# Fitting a nanobody to a phosphate-dependent exonuclease

The starting design is a nanobody (VHH) modelled against the helices and neighbouring strands of a phosphate-dependent exonuclease from Pseudomonadota. All structures and binding effects here are computed, and none is measured.

Target, possibly one domain of the protein: MRQSGRKSNQLRPISLELSPLIHAEGSCLIKIGNTHVMCSATCETTVPPFLRGQNRGWITAEYGMIPGSTSNRIKREVALGKQGGRTQEIQRLIGRVMRCVINLQKLGERQIIIDCDVINADGGTRTSAITGSYIALHLAIRLLMKKRILKVNTLISQIAAISCGIYR

Starting design: QVQLQESGGGLVQAGGSLRLSCAVSGISVSGLPLYWYRQAPGKQRELVAIILAANIKAYADSAKGRFTISRDNTKNTVYLQMDNLKPEDTAVYYCNALDSKGDYWGQGTQVTVSS

Here is the predicted structure of the unmutated complex.
Amino acid sequence: MRQSGRKSNQLRPISLELSPLIHAEGSCLIKIGNTHVMCSATCETTVPPFLRGQNRGWITAEYGMIPGSTSNRIKREVALGKQGGRTQEIQRLIGRVMRCVINLQKLGERQIIIDCDVINADGGTRTSAITGSYIALHLAIRLLMKKRILKVNTLISQIAAISCGIYR
Amino acid sequence: QVQLQESGGGLVQAGGSLRLSCAVSGISVSGLPLYWYRQAPGKQRELVAIILAANIKAYADSAKGRFTISRDNTKNTVYLQMDNLKPEDTAVYYCNALDSKGDYWGQGTQVTVSS
Repeated sequence: MRQSGRKSNQLRPISLELSPLIHAEGSCLIKIGNTHVMCSATCETTVPPFLRGQNRGWITAEYGMIPGSTSNRIKREVALGKQGGRTQEIQRLIGRVMRCVINLQKLGERQIIIDCDVINADGGTRTSAITGSYIALHLAIRLLMKKRILKVNTLISQIAAISCGIYR
Repeated sequence: QVQLQESGGGLVQAGGSLRLSCAVSGISVSGLPLYWYRQAPGKQRELVAIILAANIKAYADSAKGRFTISRDNTKNTVYLQMDNLKPEDTAVYYCNALDSKGDYWGQGTQVTVSS
């Protein structure tokens, strides 16, 4: 039983702090119960080598947990020299889901880097990271359109987002 | 032709409440990200609230605990319930929708909160 103040069939409270990072094109701090994840979307003009010259974009994701996010301190993976399998699985999942909700051809030769950093882990870190990443991506696309870097909206409809599992 | 029309603004005393409505035509509010923004005189337009398809809601720090965004899919309308209003909430409030075809804005509704 978690210390969320809710039991059984109730969803944990969800809140978001919008645009907490001043440099990323989109960011949010998502809070679902006691689980807090910082999510950001940064736009770069370089694409992975396999996409150069193909007039389409890409999205990648990176995922990590700060050492104090769990009841027992965890070491940073950079200090250990390699990522764990769970971290790799989660960041590949985030990348896949985000690529599912964006039209990569309309993005053009640009890459969006999603970063998710777990601040507090209390269950549901995967779901929190995916939801926060989607919101950060939304905010980044809106900013790029406002700056006229993107001429059209690149986000796919909410129906496609539901099919990718973002809202479950 | 997508149209968004805000209503429900007006003059209210501090501590009071208002409910803003945004009637939407030309697109469905169901499954669409919807936003409320506001712009005080001499300031930049700022985001106040977001509602996503699964009714996931987010608020600016200035609005948390006092404002509630919602939608009614049958009326194709978005709402902003504003409680415990403060003079700092005085602004023109705008409804906004963003889909694959465009970035749609209403003309805004004035909210004035007196001391």

Numbering runs sequentially along each chain rather than by an antibody scheme, and all mutations are in the binder.

In CDR2, I50, I56 and A58 cover a hydrophobic patch formed by target strand residues I14, L16 and L18, while binder L52 rests on target I135 and Y167. In CDR1, P33 and Y35 meet target H138 on a helix. Nearby, target R142 hydrogen bonds to binder Y37 and N96 and forms a salt bridge with binder D103. CDR3 also reaches a target loop at N153.

## CDR2 and the edge of CDR1

What does L52I do at the target helix?

Result: L52I is predicted to leave binding about the same, so the starting design stays. Isoleucine keeps the contact with target I135 but loses target Y167, suggesting that a similarly sized hydrophobic residue can stand in.

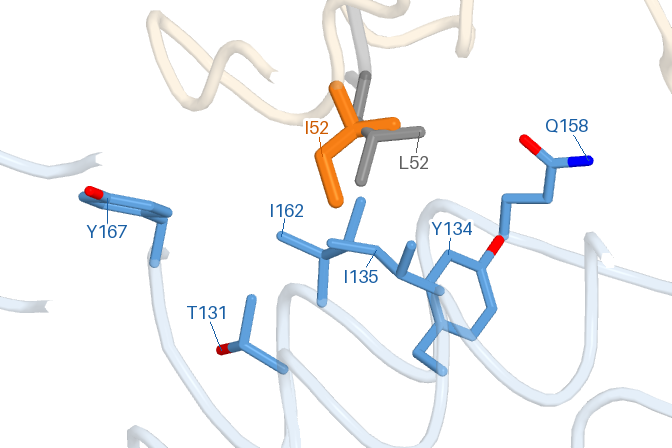
L52I near target I135 and Y167, with the old side chain gray, the new one orange and target residues blue. Dashes in these pictures mark polar contacts in a single prediction; the description keeps to bonds found in a majority of the models.

What follows from G31T in CDR1?

Result: Predicted binding hardly changes, and G31T is not kept. Glycine only grazes target Q158, and threonine finds no steady partner. Binder L52 loses its contact with target Y167, apparently at little cost.

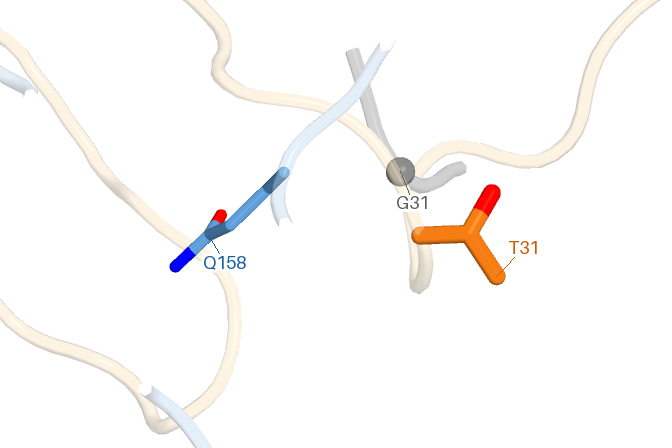
G31T beside target Q158.

How does A58W fare against the target strand?

Result: The variant is predicted to bind worse and is dropped. Alanine lies against target L16 and L18, whereas the tryptophan variant cannot be placed reliably. The ring may be too large for this spot.

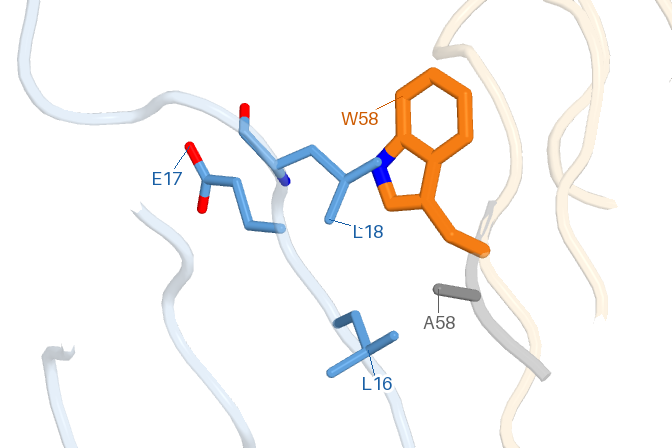
A58W with target L16, E17 and L18.

What happens with I56W+A58G?

Result: The pair is predicted to improve binding and becomes the best design so far. W56 retains target I14 and L16 and also reaches target I30, I32 and T131. G58 only brushes target L16 and L18, but the backbone of binder Y59 now hydrogen bonds to the backbones of both. The larger ring may bury more surface while glycine lets the strands approach, though neither mutation is tested alone.

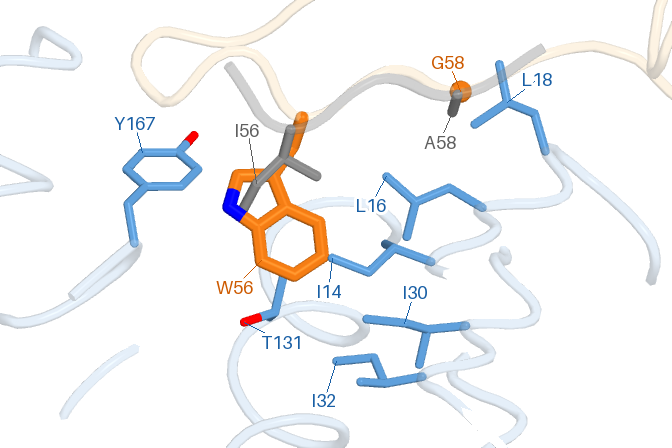
I56W+A58G among target I14, L16, L18, I30, I32 and T131.

With W56 and G58 in place, what does I50F+G58M do?

Result: It is predicted to bind far worse and is discarded. Beforehand, I50 contacts target L18 and G58 skims the same strand; afterwards, no dependable arrangement emerges. Crowding by either larger residue is plausible.

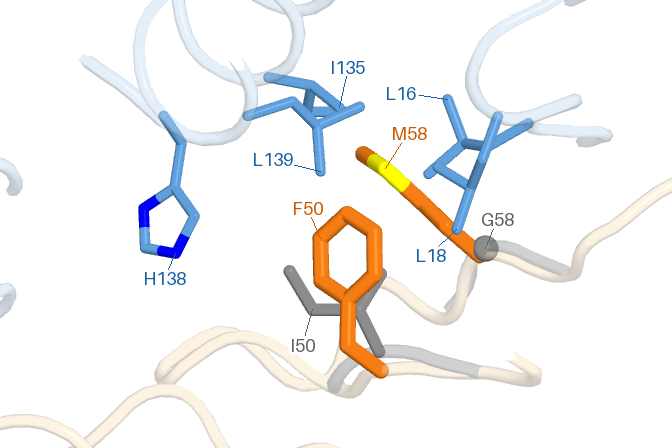
I50F+G58M laid onto the earlier design's pose, near target L16, L18 and H138.

What is the effect of a small polar residue, L52S?

Result: L52S is predicted to impair binding severely, so leucine stays. The binder's placement becomes uncertain. Serine probably cannot replace the nonpolar surface that leucine offers target I135 and Y167.

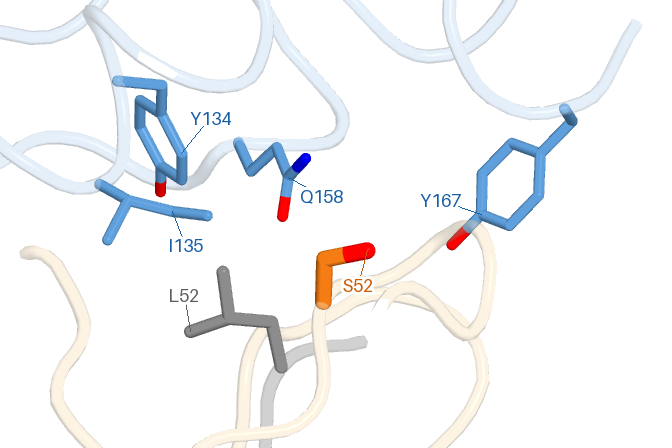
L52S near target I135 and Y167.

## The CDR3 and CDR1 loops

How does S100I behave beside the target loop?

Result: The variant is predicted to bind worse, and serine remains. S100 makes only glancing contact with target N153, and the variant has no trustworthy pose, so the contacts leave the loss unexplained.

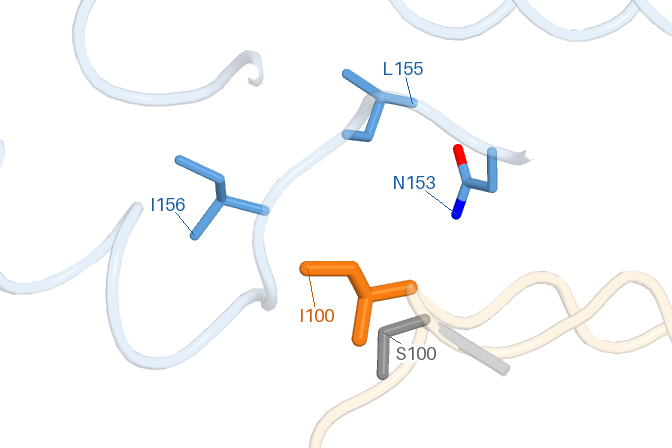
S100I with target N153, L155 and I156.

What comes of P33G+G58A?

Result: The pair is predicted to impair binding and is not kept. G33 loses proline's contacts with target H138 and Q158, while A58 meets target I14 and L16. The binder shifts: its I50 trades target L18 for target I135, which its L52 no longer contacts. Either mutation could be responsible.

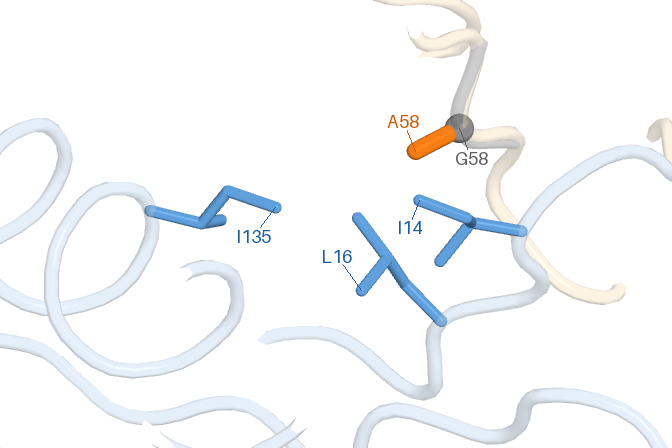
G58A near target I14, L16 and I135, with the old binder laid onto the new pose.

What does an amide side chain do in G31N?

Result: Binding is predicted to stay about level, and glycine is retained. Both residues merely graze target Q158. Elsewhere, binder Y37 gains packing against target R142, while binder L52 loses target Y167 and binder A53 loses a backbone hydrogen bond to target Q158.

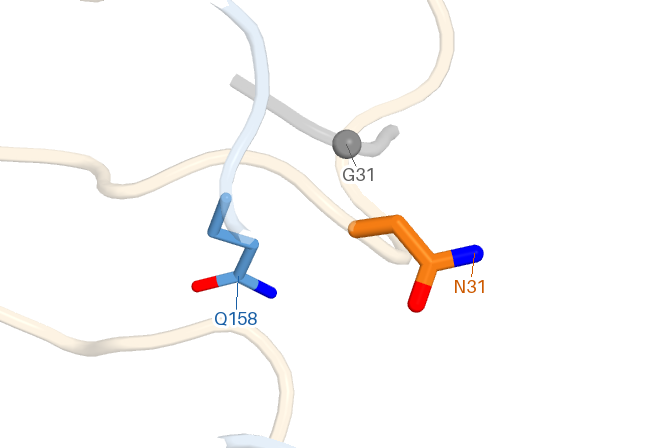
G31N beside target Q158.

## Between the target strand and helix

What happens when I50W puts an indole ring at the strand?

Result: The variant is predicted to bind far worse and is set aside. Isoleucine sits against target L18, but no reliable complex is found with tryptophan. Together with I50F+G58M, this suggests limited room for an aromatic ring.

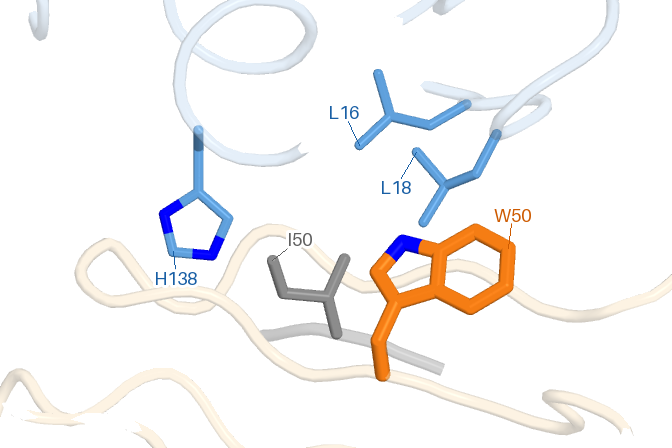
I50W with target L16, L18 and H138.

How does L52S+W56V compare with the best design so far?

Result: It is predicted to impair binding greatly and is dropped. L52 and W56 together span a largely hydrophobic surface from target I14 to target I135, and without them the pose is uncertain. L52S alone already carries a large predicted penalty, so the share of W56V is unknown.

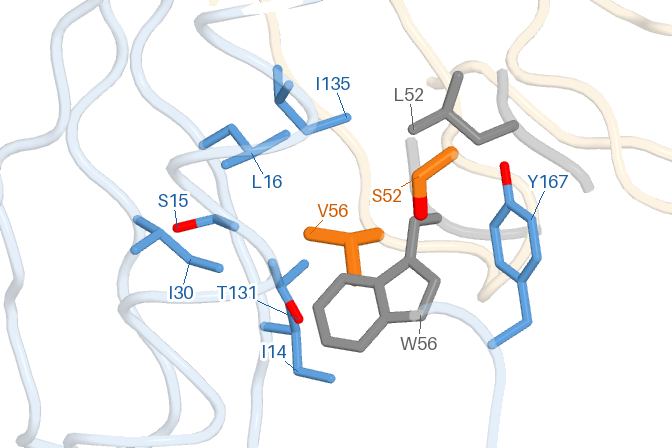
L52S+W56V among target I14, L16, T131, I135 and Y167.

And what does L52W do?

Result: The variant is predicted to bind far better and becomes the best design so far. Where leucine meets target I135 and Y167, tryptophan contacts target L16, I135, H138 and Q158. Its broad ring appears to bridge strand and helix, consistent with isoleucine being neutral and serine costly. Binder W56 exchanges target L16 for target I135. The gain comes despite binder L47 leaving target L18 and binder Y59 losing its backbone bond to target L16.

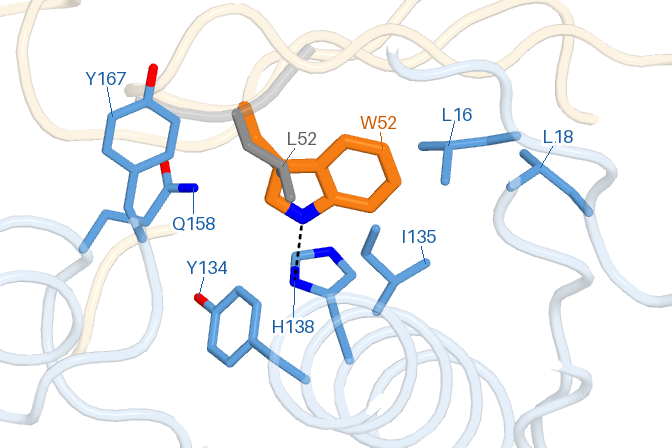
L52W among target L16, I135, H138 and Q158.

With W52 carried forward, what follows from Y35M+G58R?

Result: The pair is predicted to bind far worse and is discarded. Y35 hydrogen bonds to target H138 and R142 and packs against the latter, while G58 just reaches target L18. Methionine lacks the hydroxyl and arginine may crowd the strand, but the variant's placement is unreliable and the effects cannot be separated.

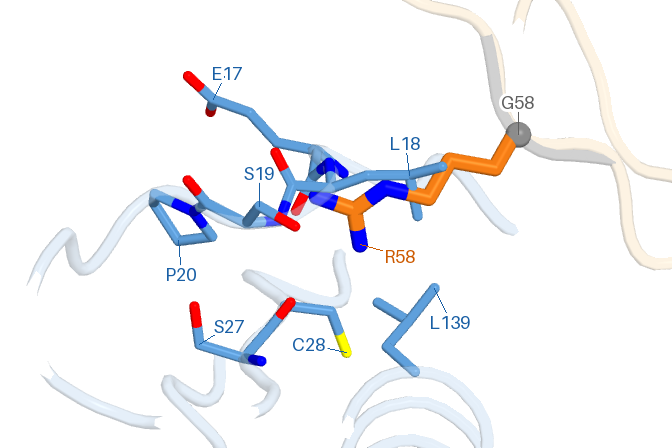
G58R near target E17, L18 and S19, with the variant laid onto the earlier design's pose.

## Around the rim of the interface

What does removing a charge with D99G do?

Result: Predicted binding is essentially unchanged, so aspartate stays. The hydrogen bond to target N153 uses the binder's backbone and survives, which probably explains the tolerance.

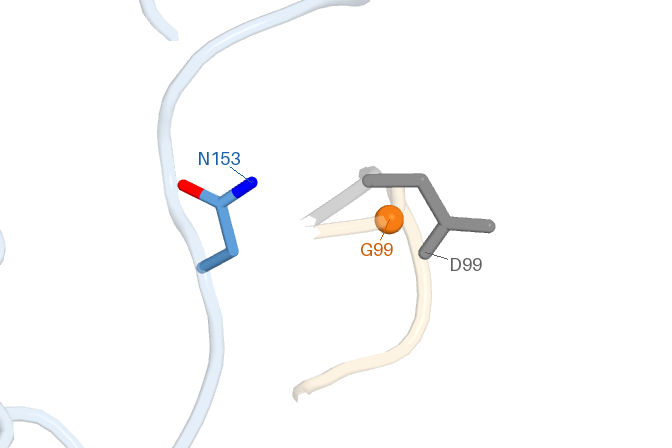
D99G beside target N153.

How does Y59L fare along the strand?

Result: Y59L is predicted to impair binding and is not kept. Tyrosine lightly touches target L18, and leucine brushes target L16 and L18. Binder K64 even gains a salt bridge with target E17, and binder L98 a contact with target M145, so the contacts do not account for the outcome.

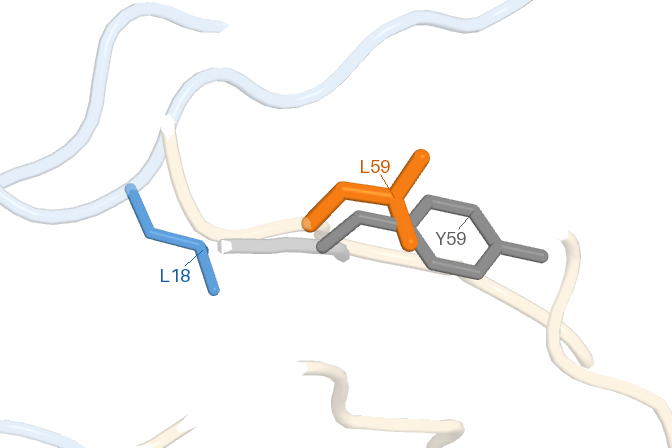
Y59L beside target L18.

What is the effect of P33T at the helix?

Result: The variant is predicted to bind better and becomes the best design so far. Threonine keeps proline's contact with target H138 but gives up target Q158, and binder S100 now rests against target I156. Replacing the rigid proline may let the binder settle differently, although the local contacts offer no clear reason.

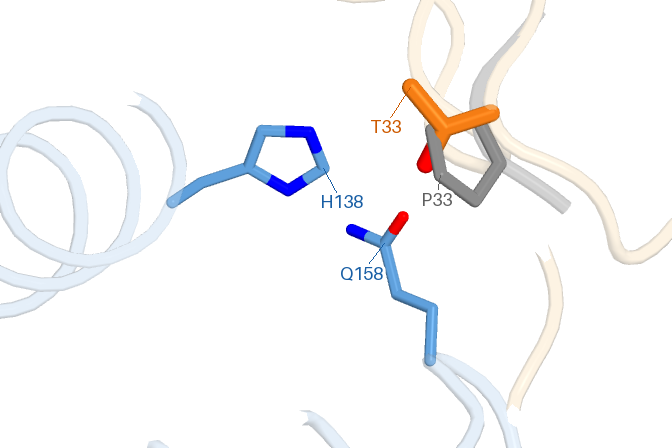
P33T with target H138 and Q158.

What does G31N do with T33 nearby?

Result: It is again predicted to bind about as well, and glycine stays. G31 now grazes target I159, while asparagine holds no steady contact, suggesting that this position contributes little.

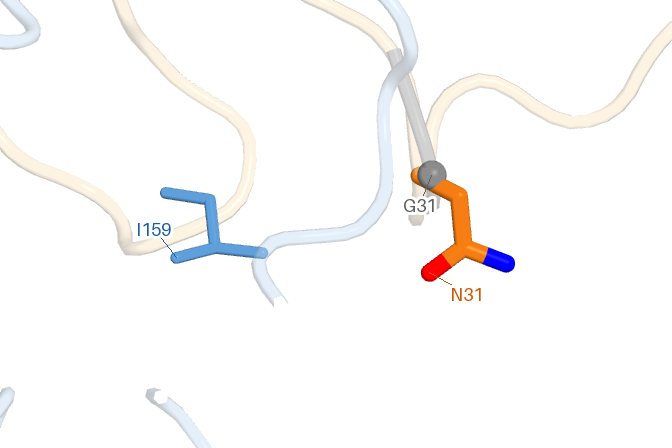
G31N beside target I159.

## The whole interface

The best design overall carries P33T+L52W+I56W+A58G and is predicted to bind far better than the start, with a confidently modelled interface.

Final design: QVQLQESGGGLVQAGGSLRLSCAVSGISVSGLTLYWYRQAPGKQRELVAIIWAANWKGYADSAKGRFTISRDNTKNTVYLQMDNLKPEDTAVYYCNALDSKGDYWGQGTQVTVSS

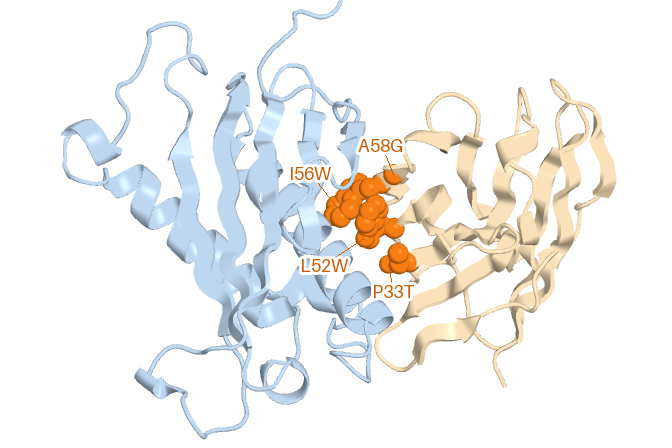
The final complex, with the target pale blue, the binder pale orange and side chains that differ from the start as orange spheres.

The predictions favor large aromatic side chains between this target's strand and helix. Binder W52 covers target L16, I135 and H138 and hydrogen bonds to the histidine. Binder W56, introduced together with G58, covers target I14, T131, Y134 and I135. Beside them, the favored binder residues are isoleucine at 50, against target L18, and threonine at 33, against target H138.

The favored design also keeps its polar contacts, though most are not tested individually. Binder Y35 hydrogen bonds to target H138, and binder Y37, N96 and D103 engage target R142. The binder backbone at 99 meets target N153 with either side chain tried, and binder position 31 is similarly tolerant.

The predictions argue against bulky residues at binder positions 50 and 58, a small polar residue at 52, and the mutations Y59L and S100I. Added hydrophobic bulk appears to help only where the target has room for it.